# Interface mutations in a minibinder against a bacterial flavin reductase family protein

The binder covered a surface of a bacterial flavin reductase family protein that combined two kinds of terrain. One was a helical stretch bearing alanines, a tyrosine and lysines, and the other was a set of loops presenting tryptophans, arginines and glutamates. All structures and binding outcomes described here were computed, not measured.

Target sequence: MFQSIDPKQLQENVFSLIGDQWTLITAGTPDHCNTMTASWGGLGVLWRKPVATIYVRPQRYTYTFLEENPYFTLSFFGPQWKKQLAYCGAVSGREEDKFAACGFHVGAAGQAPYIQEADLVLVCKKRYWNDLNPAHMDEEALSNYQAKDYHRVYIGEITQVLVRQKQIP

Starting binder sequence: GSSPLKEFLRAKRAGDSDAVVEAFEEFLKEIDDNGDFFDDDFGDENAEIFREALKEFLEEKLAEALKR

Folding the sequences together gives this model.
Amino acid sequence: MFQSIDPKQLQENVFSLIGDQWTLITAGTPDHCNTMTASWGGLGVLWRKPVATIYVRPQRYTYTFLEENPYFTLSFFGPQWKKQLAYCGAVSGREEDKFAACGFHVGAAGQAPYIQEADLVLVCKKRYWNDLNPAHMDEEALSNYQAKDYHRVYIGEITQVLVRQKQIP
Amino acid sequence: GSSPLKEFLRAKRAGDSDAVVEAFEEFLKEIDDNGDFFDDDFGDENAEIFREALKEFLEEKLAEALKR
């Protein structure tokens, strides 16, 4: 069962939360959505709102869902789900039903789909996108784009933060 | 791409036990040789963790496909 909290009550270390725990980016509608694993991203403040920043290469199946829908979610998990997160990062939803394969169930936060097995969910409304520009990258950053598949940056306003409640015996 | 991984999943969906085993064995060889099975939005420090977690997932699915 999830409880909604104020984004300012988040106490997680963002570098560990995203970079080490990873996240599942889920986009679409609750009835038709897709997900992918990411270990790159950011949380911050822009336009006087809490925001999440995600980076998605154009060949990812989830990219099409992000382009066509106004919301996405970031789901974060306990360590028991790590193998499922690896699977979601290795396989395209074009070919496989990742939710069924992982035992994930889709929940709805208004129009936004999220993964019910998560411990923490950030519900995001897309507010801005732009592609990373190779003319503005240093050499080390540019080395990530040998296929010229520059990430699309999405900035989403965090409209809801859902935290899994511990069950009290 | 991830040819052994893609074949593993296809064979599992088809119920082809011989193909599932063959694809898994090929996956094990490839993971030892290079480990590039996915879009590399993971850093080098995550690569080992990713490979081990993926192997664990596939071992679980292999067991499901062969014997329950």

The 68-residue binder met this surface with helix 1, helix 3 and the loop preceding helix 3. Each variant was built from the best design so far, the incumbent, and compared with it. Residues belong to the binder unless identified as the target's.

## 1. F38→Y, I49→Y

F38→Y in the loop and I49→Y in helix 3 were together predicted to weaken binding. I49 had rested against target W22, which the tyrosine only grazed, while position 38 was peripheral with either ring. A poorer fit at position 49 may explain the loss, and the starting design remained the incumbent.

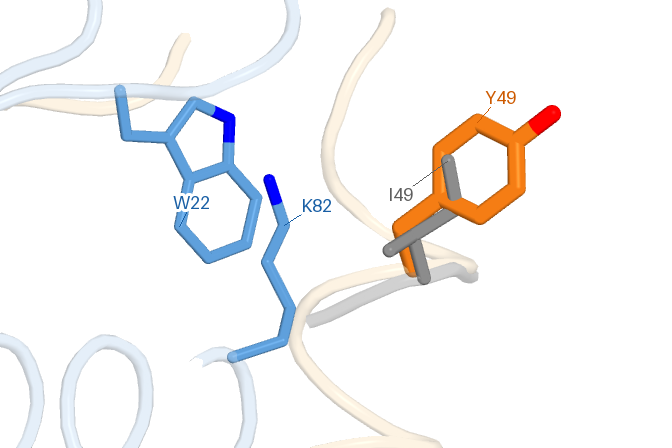
I49→Y beside target W22 and K82, with the old side chain in gray, the new one in orange and target residues in blue. The close-ups each come from a single predicted structure, whose polar contacts are dashed; the text counts only contacts that most of the models share.

## 2. D40→P, F57→M

The variant carrying D40→P and F57→M was predicted to bind better and became the incumbent. In helix 3, M57 kept the contacts with target K83, Q84 and Y87 and also reached target C102. The loop proline gave up a salt bridge to target R57 but may have stiffened the backbone. Other contacts shifted as well, including a new hydrogen bond from R13 to the backbone of target E95, and neither mutation could be credited alone.

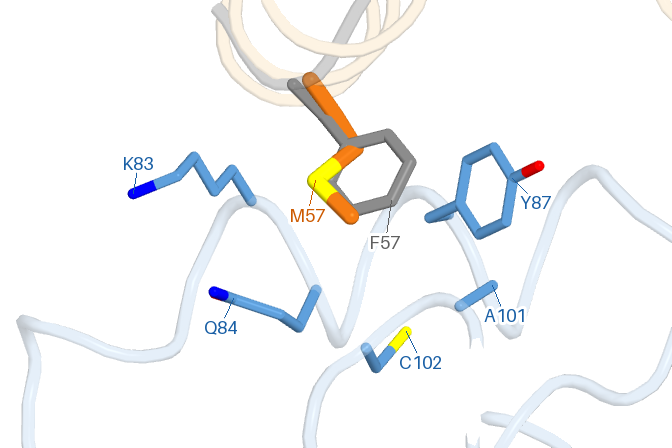
F57→M among target K83, Q84, Y87, A101 and C102.

## 3. F42→S, F50→V, E60→D

Combining F42→S, F50→V and E60→D was predicted to be strongly deleterious, and the variant was discarded. It could not be placed reliably on the target, so its contacts were unknown. In the incumbent, F42 lay against target W22, T37, A38 and S39, F50 covered target W22, A86, G89 and A90, and E60 paired with target K83. Removing both rings probably stripped away much of the hydrophobic interface.

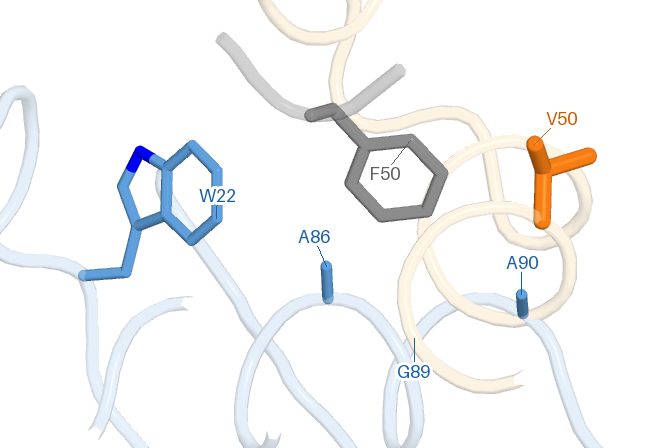
F50→V, with the variant laid onto the earlier design's pose, near target W22, A86, G89 and A90.

## 4. R13→K, D39→A, L54→F

With R13→K, D39→A and L54→F, the design was predicted to bind worse and was not kept. K13 in helix 1 lost the hydrogen bond to target E95, and A39 in the loop lost a salt bridge to target R60. F54 touched the same target residues as the leucine (A86, Y87 and A90), but L5 and L58 lost contacts on that patch. Either the missing polar interactions or crowding by the ring could have been responsible.

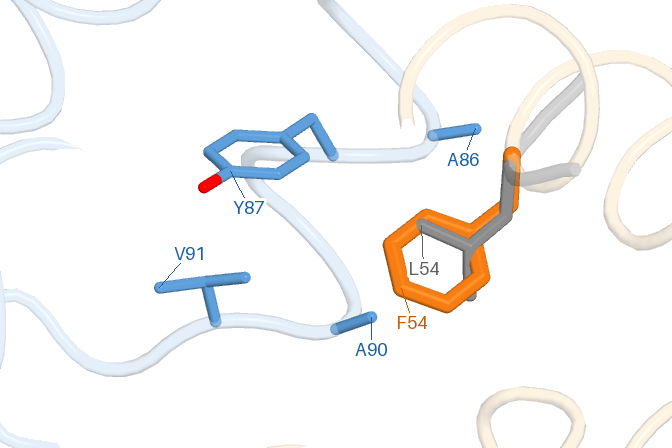
L54→F near target A86, Y87, A90 and V91.

## 5. E45→D, N46→R

E45→D and N46→R, early in helix 3, were predicted to weaken binding greatly, leaving the incumbent in place. Position 45 made no lasting contact in either form. N46 had both leaned on and hydrogen-bonded to target W22. The arginine kept a bond to the backbone of target G19 and gained a salt bridge to target D20, but it left the tryptophan. The new charge pair apparently could not replace the close fit of a short amide.

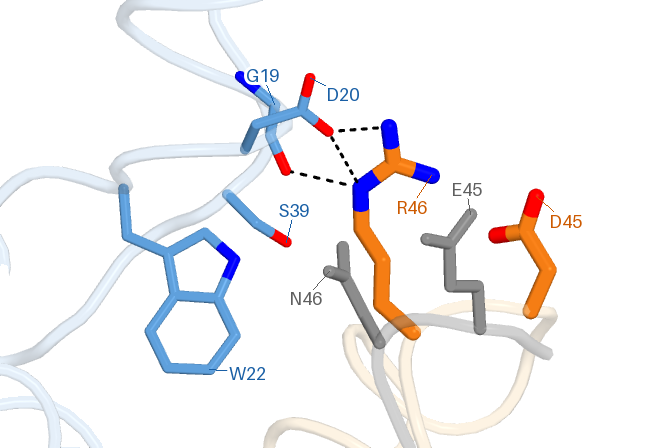
N46→R and E45→D with target G19, D20, W22 and S39.

## 6. K12→H, F50→V, L54→I

A variant with K12→H, F50→V and L54→I was predicted to bind far worse and was rejected. Position 12 had been marginal, but the helix 3 contacts shrank markedly: V50 retained only target A86, and I54 only target A90. Both new side chains branch next to the backbone, which probably limited their reach across the target's small nonpolar residues.

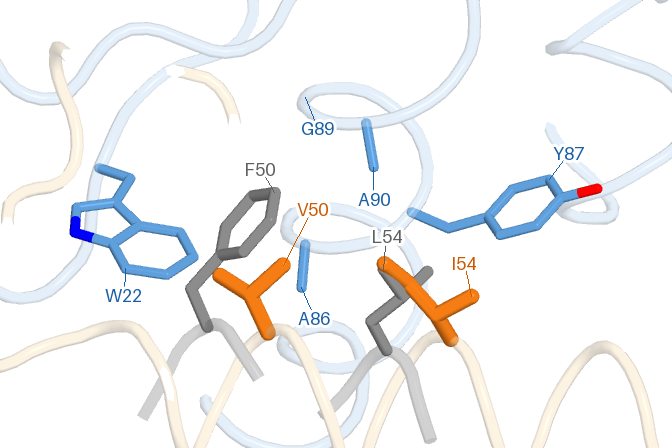
F50→V and L54→I opposite target W22, A86, Y87, G89 and A90.

## 7. D41→N, F42→W

The loop mutations D41→N and F42→W were predicted to be highly deleterious and were dropped. N41 stayed on target W40 and touched target N144, but lost the aspartate's salt bridge to target R57, its hydrogen bond to target H151 and its backbone bond to target S39. W42 kept target W22 while losing target T37, A38 and S39. This suggested that the loop needed its charge, a smaller ring, or both.

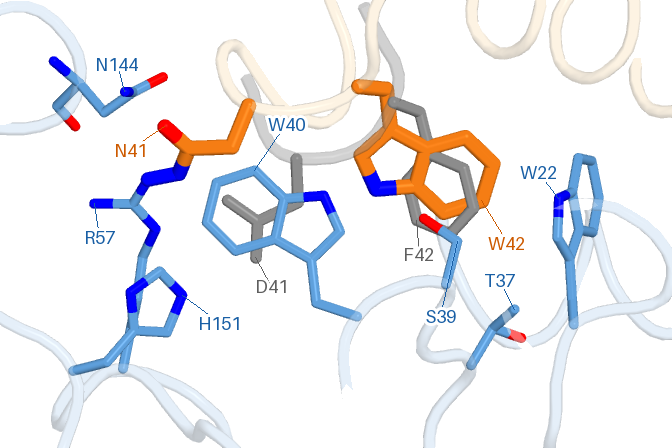
D41→N and F42→W with target W22, T37, S39, W40, R57, N144 and H151.

## 8. E22→K, I49→T, K61→A

Together, E22→K, I49→T and K61→A were predicted to be about neutral, so the incumbent stood. Position 22 in helix 2 did not engage the target, and T49 still met target W22. A61 lost the lysine's contacts with target Y87 and A101, while L9 and R13 gained contacts with target E96. Either K61 contributed little or these changes offset one another.

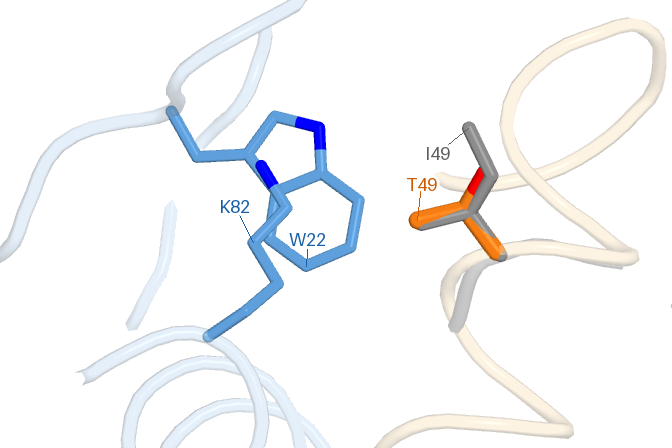
I49→T beside target W22 and K82.

## 9. P40→D, D41→N, M57→F

Adding D41→N to the reversions P40→D and M57→F was predicted to weaken binding, and none was retained. N41 preserved the backbone bonds to target S39 and W40 but again lost the links to target R57 and H151. The restored D40 did not take over the salt bridge, and F57 no longer reached target C102. Because F42 was intact this time, the result hinted that the charge at position 41 mattered, although the reversions could have contributed.

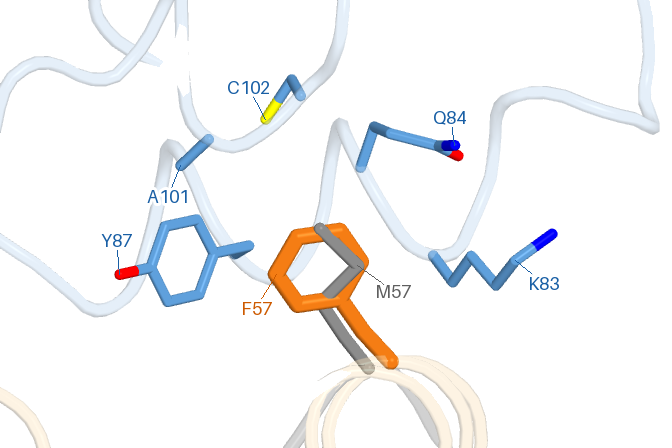
M57→F among target K83, Q84, Y87, A101 and C102.

## 10. L9→Q, L54→Q, L58→V

The leucine replacements L9→Q, L54→Q and L58→V gave a variant predicted to bind much worse, and it was set aside. Its modelled position was too uncertain for contacts to be assigned. In the incumbent, L9 in helix 1 touched target V91, L54 covered target A86, Y87 and A90, and L58 met target Y87. Polar or shorter side chains plausibly disrupted this hydrophobic patch or the packing of the binder's own helices.

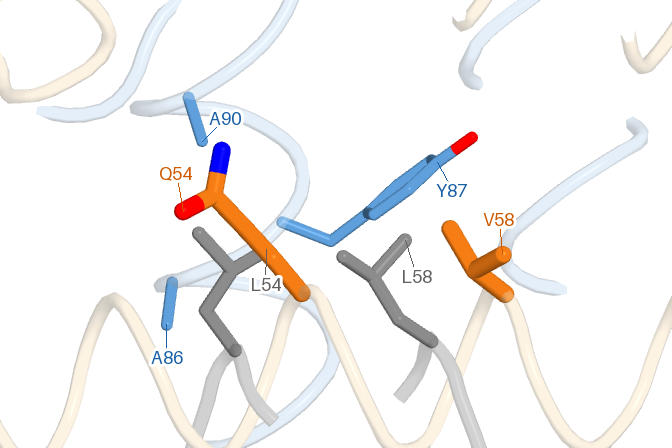
L54→Q and L58→V with target A86, Y87 and A90.

## 11. L5→F, F50→I

L5→F and F50→I were predicted to weaken binding severely and were not adopted. I50 kept target W22 but lost target A86, G89 and A90, while F5 in helix 1 held only target V91. New contacts with target E96 elsewhere did not make up the difference. Like valine, isoleucine seemed unable to span the gap between the target's tryptophan and its helix.

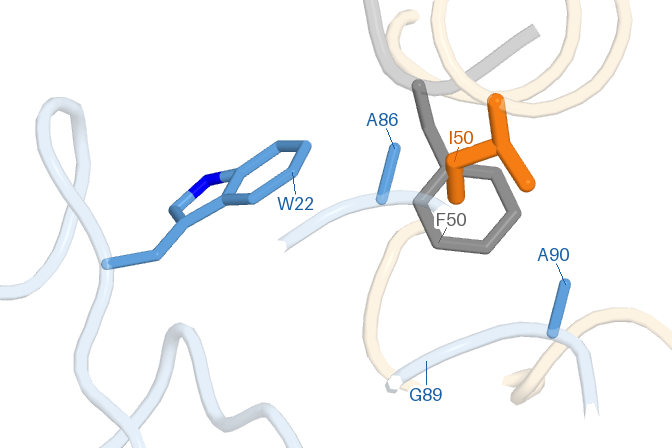
F50→I near target W22, A86, G89 and A90.

## 12. I49→E, K61→M

The helix 3 pair I49→E and K61→M was predicted to be beneficial, and both mutations were carried forward. E49 still lay against target W22 and added a salt bridge to target K82, as suits a side chain with a nonpolar stem and a charged tip. M61 stayed on target Y87 but released target A101, and R13 switched from target E95 to target E96. The pairing with target K82 was a plausible source of the gain, though it was not tested separately.

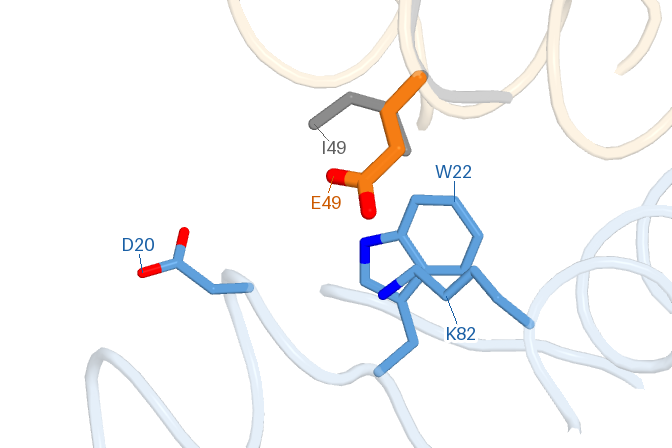
I49→E with target D20, W22 and K82.

## 13. D39→P, F42→I, N46→R

Introducing D39→P, F42→I and N46→R was predicted to be deleterious, and the incumbent was unchanged. P39 exchanged the salt bridge to target R60 for contact with target G89. I42 touched only target W22, as tryptophan had, suggesting that this site depended on the shape of phenylalanine. R46 again paired with target D20 while leaving target W22.

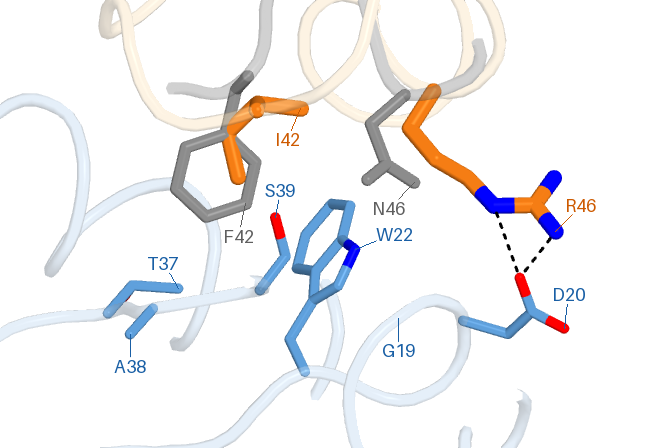
F42→I and N46→R near target G19, D20, W22, T37, A38 and S39.

## 14. D39→P, G43→N, L58→I

Combining D39→P, G43→N and L58→I was predicted to strengthen binding, and this variant became the incumbent. Where the loop glycine had made no stable contact, N43 hydrogen-bonded to target W40 and the backbone of target G19. N46 in turn traded its hydrogen bonds to target G19 and W22 for bonding to target D20. P39 and I58 only brushed the target, so N43 was the likeliest contributor, although the proline may have helped shape the loop. The salt bridge from D39 to target R60 appeared dispensable here.

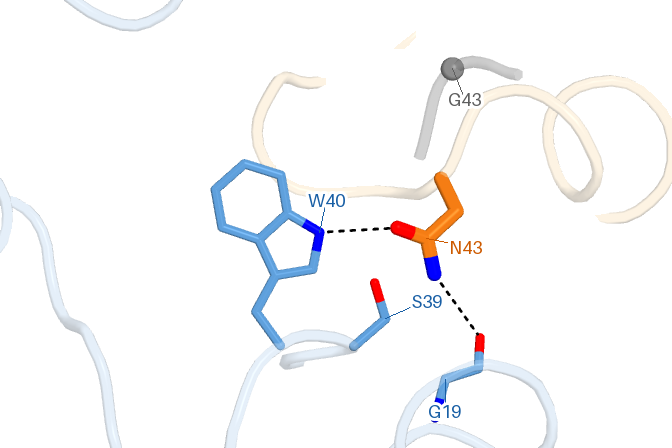
G43→N, with the old binder laid onto the new pose, beside target G19, S39 and W40.

## 15. P40→D, M57→F

The reversions P40→D and M57→F were predicted to leave binding about the same and were not taken up. D40 sat near the like-charged target D149, while F57 now matched the methionine's contacts, including target C102. The advantage seen in variant 2 therefore seemed to depend on the surrounding sequence. The result also pointed to D41→N as the liability in variant 9, though the two backgrounds differed.

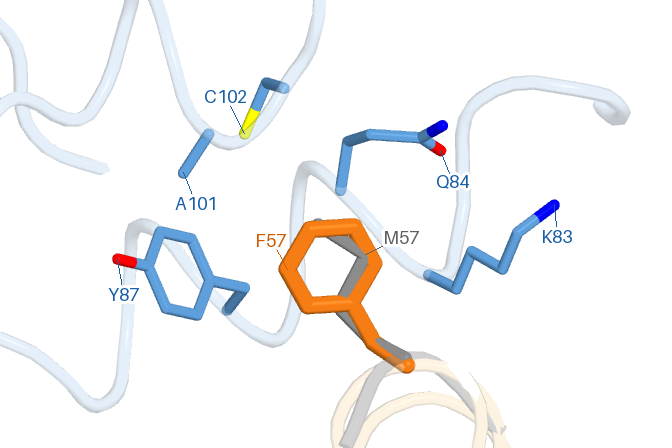
M57→F with target K83, Q84, Y87, A101 and C102.

## 16. K6→R, F38→V

With K6→R and F38→V, the variant was predicted to bind about as well as the incumbent, which was kept. R6 in helix 1 formed a salt bridge to target E95, which the lysine had scarcely reached, and position 38 made no persistent contact either way. The added charge pair brought no evident gain, perhaps because water competes for such interactions at the edge of an interface.

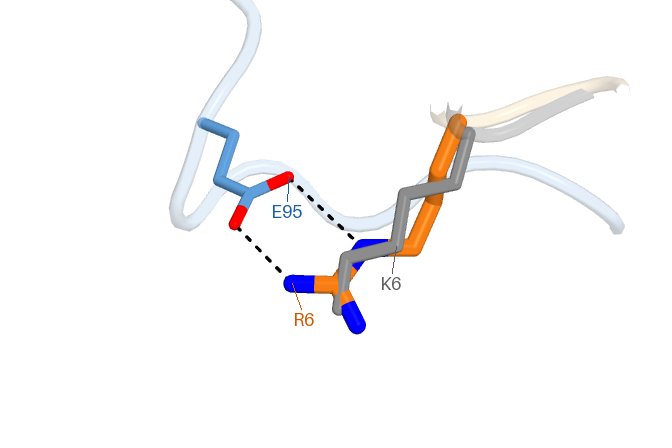
K6→R beside target E95.

## 17. E30→Q, D32→N

E30→Q in helix 2 and D32→N in the following loop were predicted to be neutral and were not carried forward. Neither position engaged the target before or after, consistent with these acids having little role at the interface.

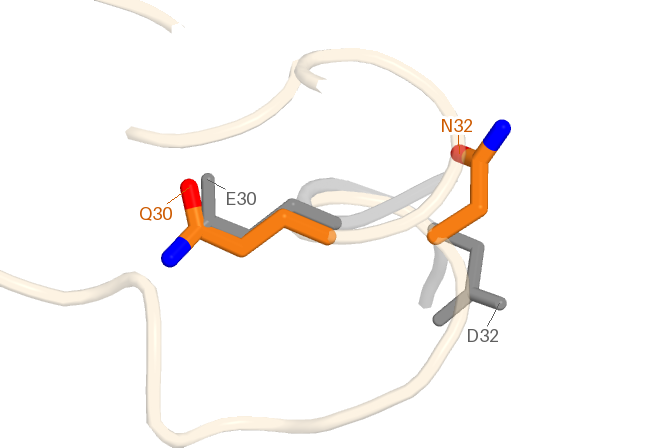
E30→Q and D32→N, with no target residue close enough to be drawn.

## 18. F8→V, F50→Y, E60→D

The variant with F8→V, F50→Y and E60→D was predicted to bind far worse and was discarded. Y50 still packed against target W22 and A86 and hydrogen-bonded to the backbone of target A86 and A90, while D60 kept the salt bridge to target K83. In helix 1, L9 left target V91 and R13 left target E96. These contacts did not fully explain so large a loss. Burying the hydroxyl may have been costly, or shrinking F8, which made no steady contact with the target, may have disturbed the binder's fold.

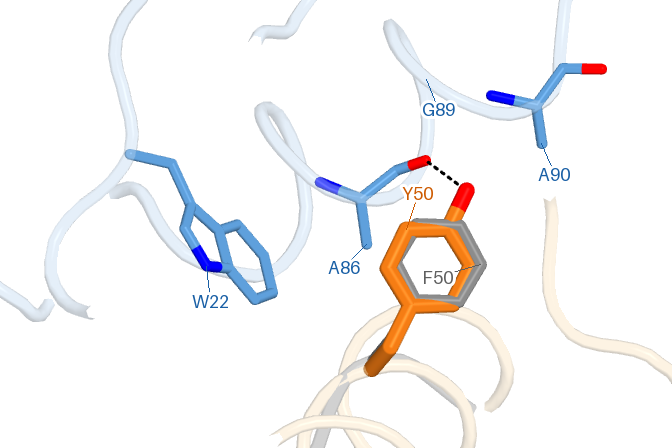
F50→Y near target W22, A86, G89 and A90.

## The final design and what the predictions favor

Variant 14 was the best design overall and was predicted to bind far better than the start, with a confidently modelled interface. It carried D39→P, D40→P, G43→N, I49→E, F57→M, L58→I and K61→M.

Final binder sequence: GSSPLKEFLRAKRAGDSDAVVEAFEEFLKEIDDNGDFFPPDFNDENAEEFREALKEMIEEMLAEALKR

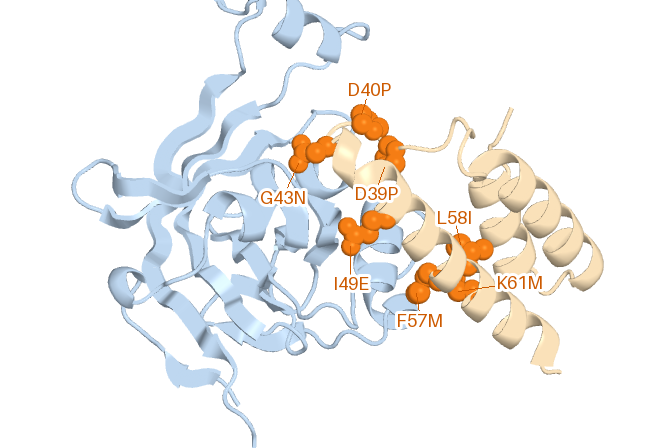
The whole final complex, with the target in pale blue, the binder in pale orange and side chains that differ from the start as orange spheres.

Because every variant combined mutations, preferences at single positions remain inferences. The predictions favored a hydrophobic center built around target W22, with phenylalanine at position 42 reaching target T37 and S39, and phenylalanine at position 50 reaching target A86 and A90. Leucines at positions 5, 9 and 54 extended this cover over target A86, A90 and V91. Position 57 accepted methionine or phenylalanine against target Y87 and C102.

Around that center, the predictions favored closely fitted polar groups: aspartate at position 41 for target R57, R60 and H151, asparagine at position 43 for target G19 and W40, asparagine at position 46 for target D20 and W22, and glutamate at position 49 for target K82. Positions 6, 22, 30, 32 and 61 tolerated the changes tried.

The changes to avoid, by these predictions, were replacing F42 or F50 even with other aromatic or hydrophobic residues, neutralizing D41, placing arginine at position 46, and making the leucine patch polar. An extra salt bridge did not by itself ensure stronger predicted binding, and every favored variant kept F42, N46 and F50 packed around target W22.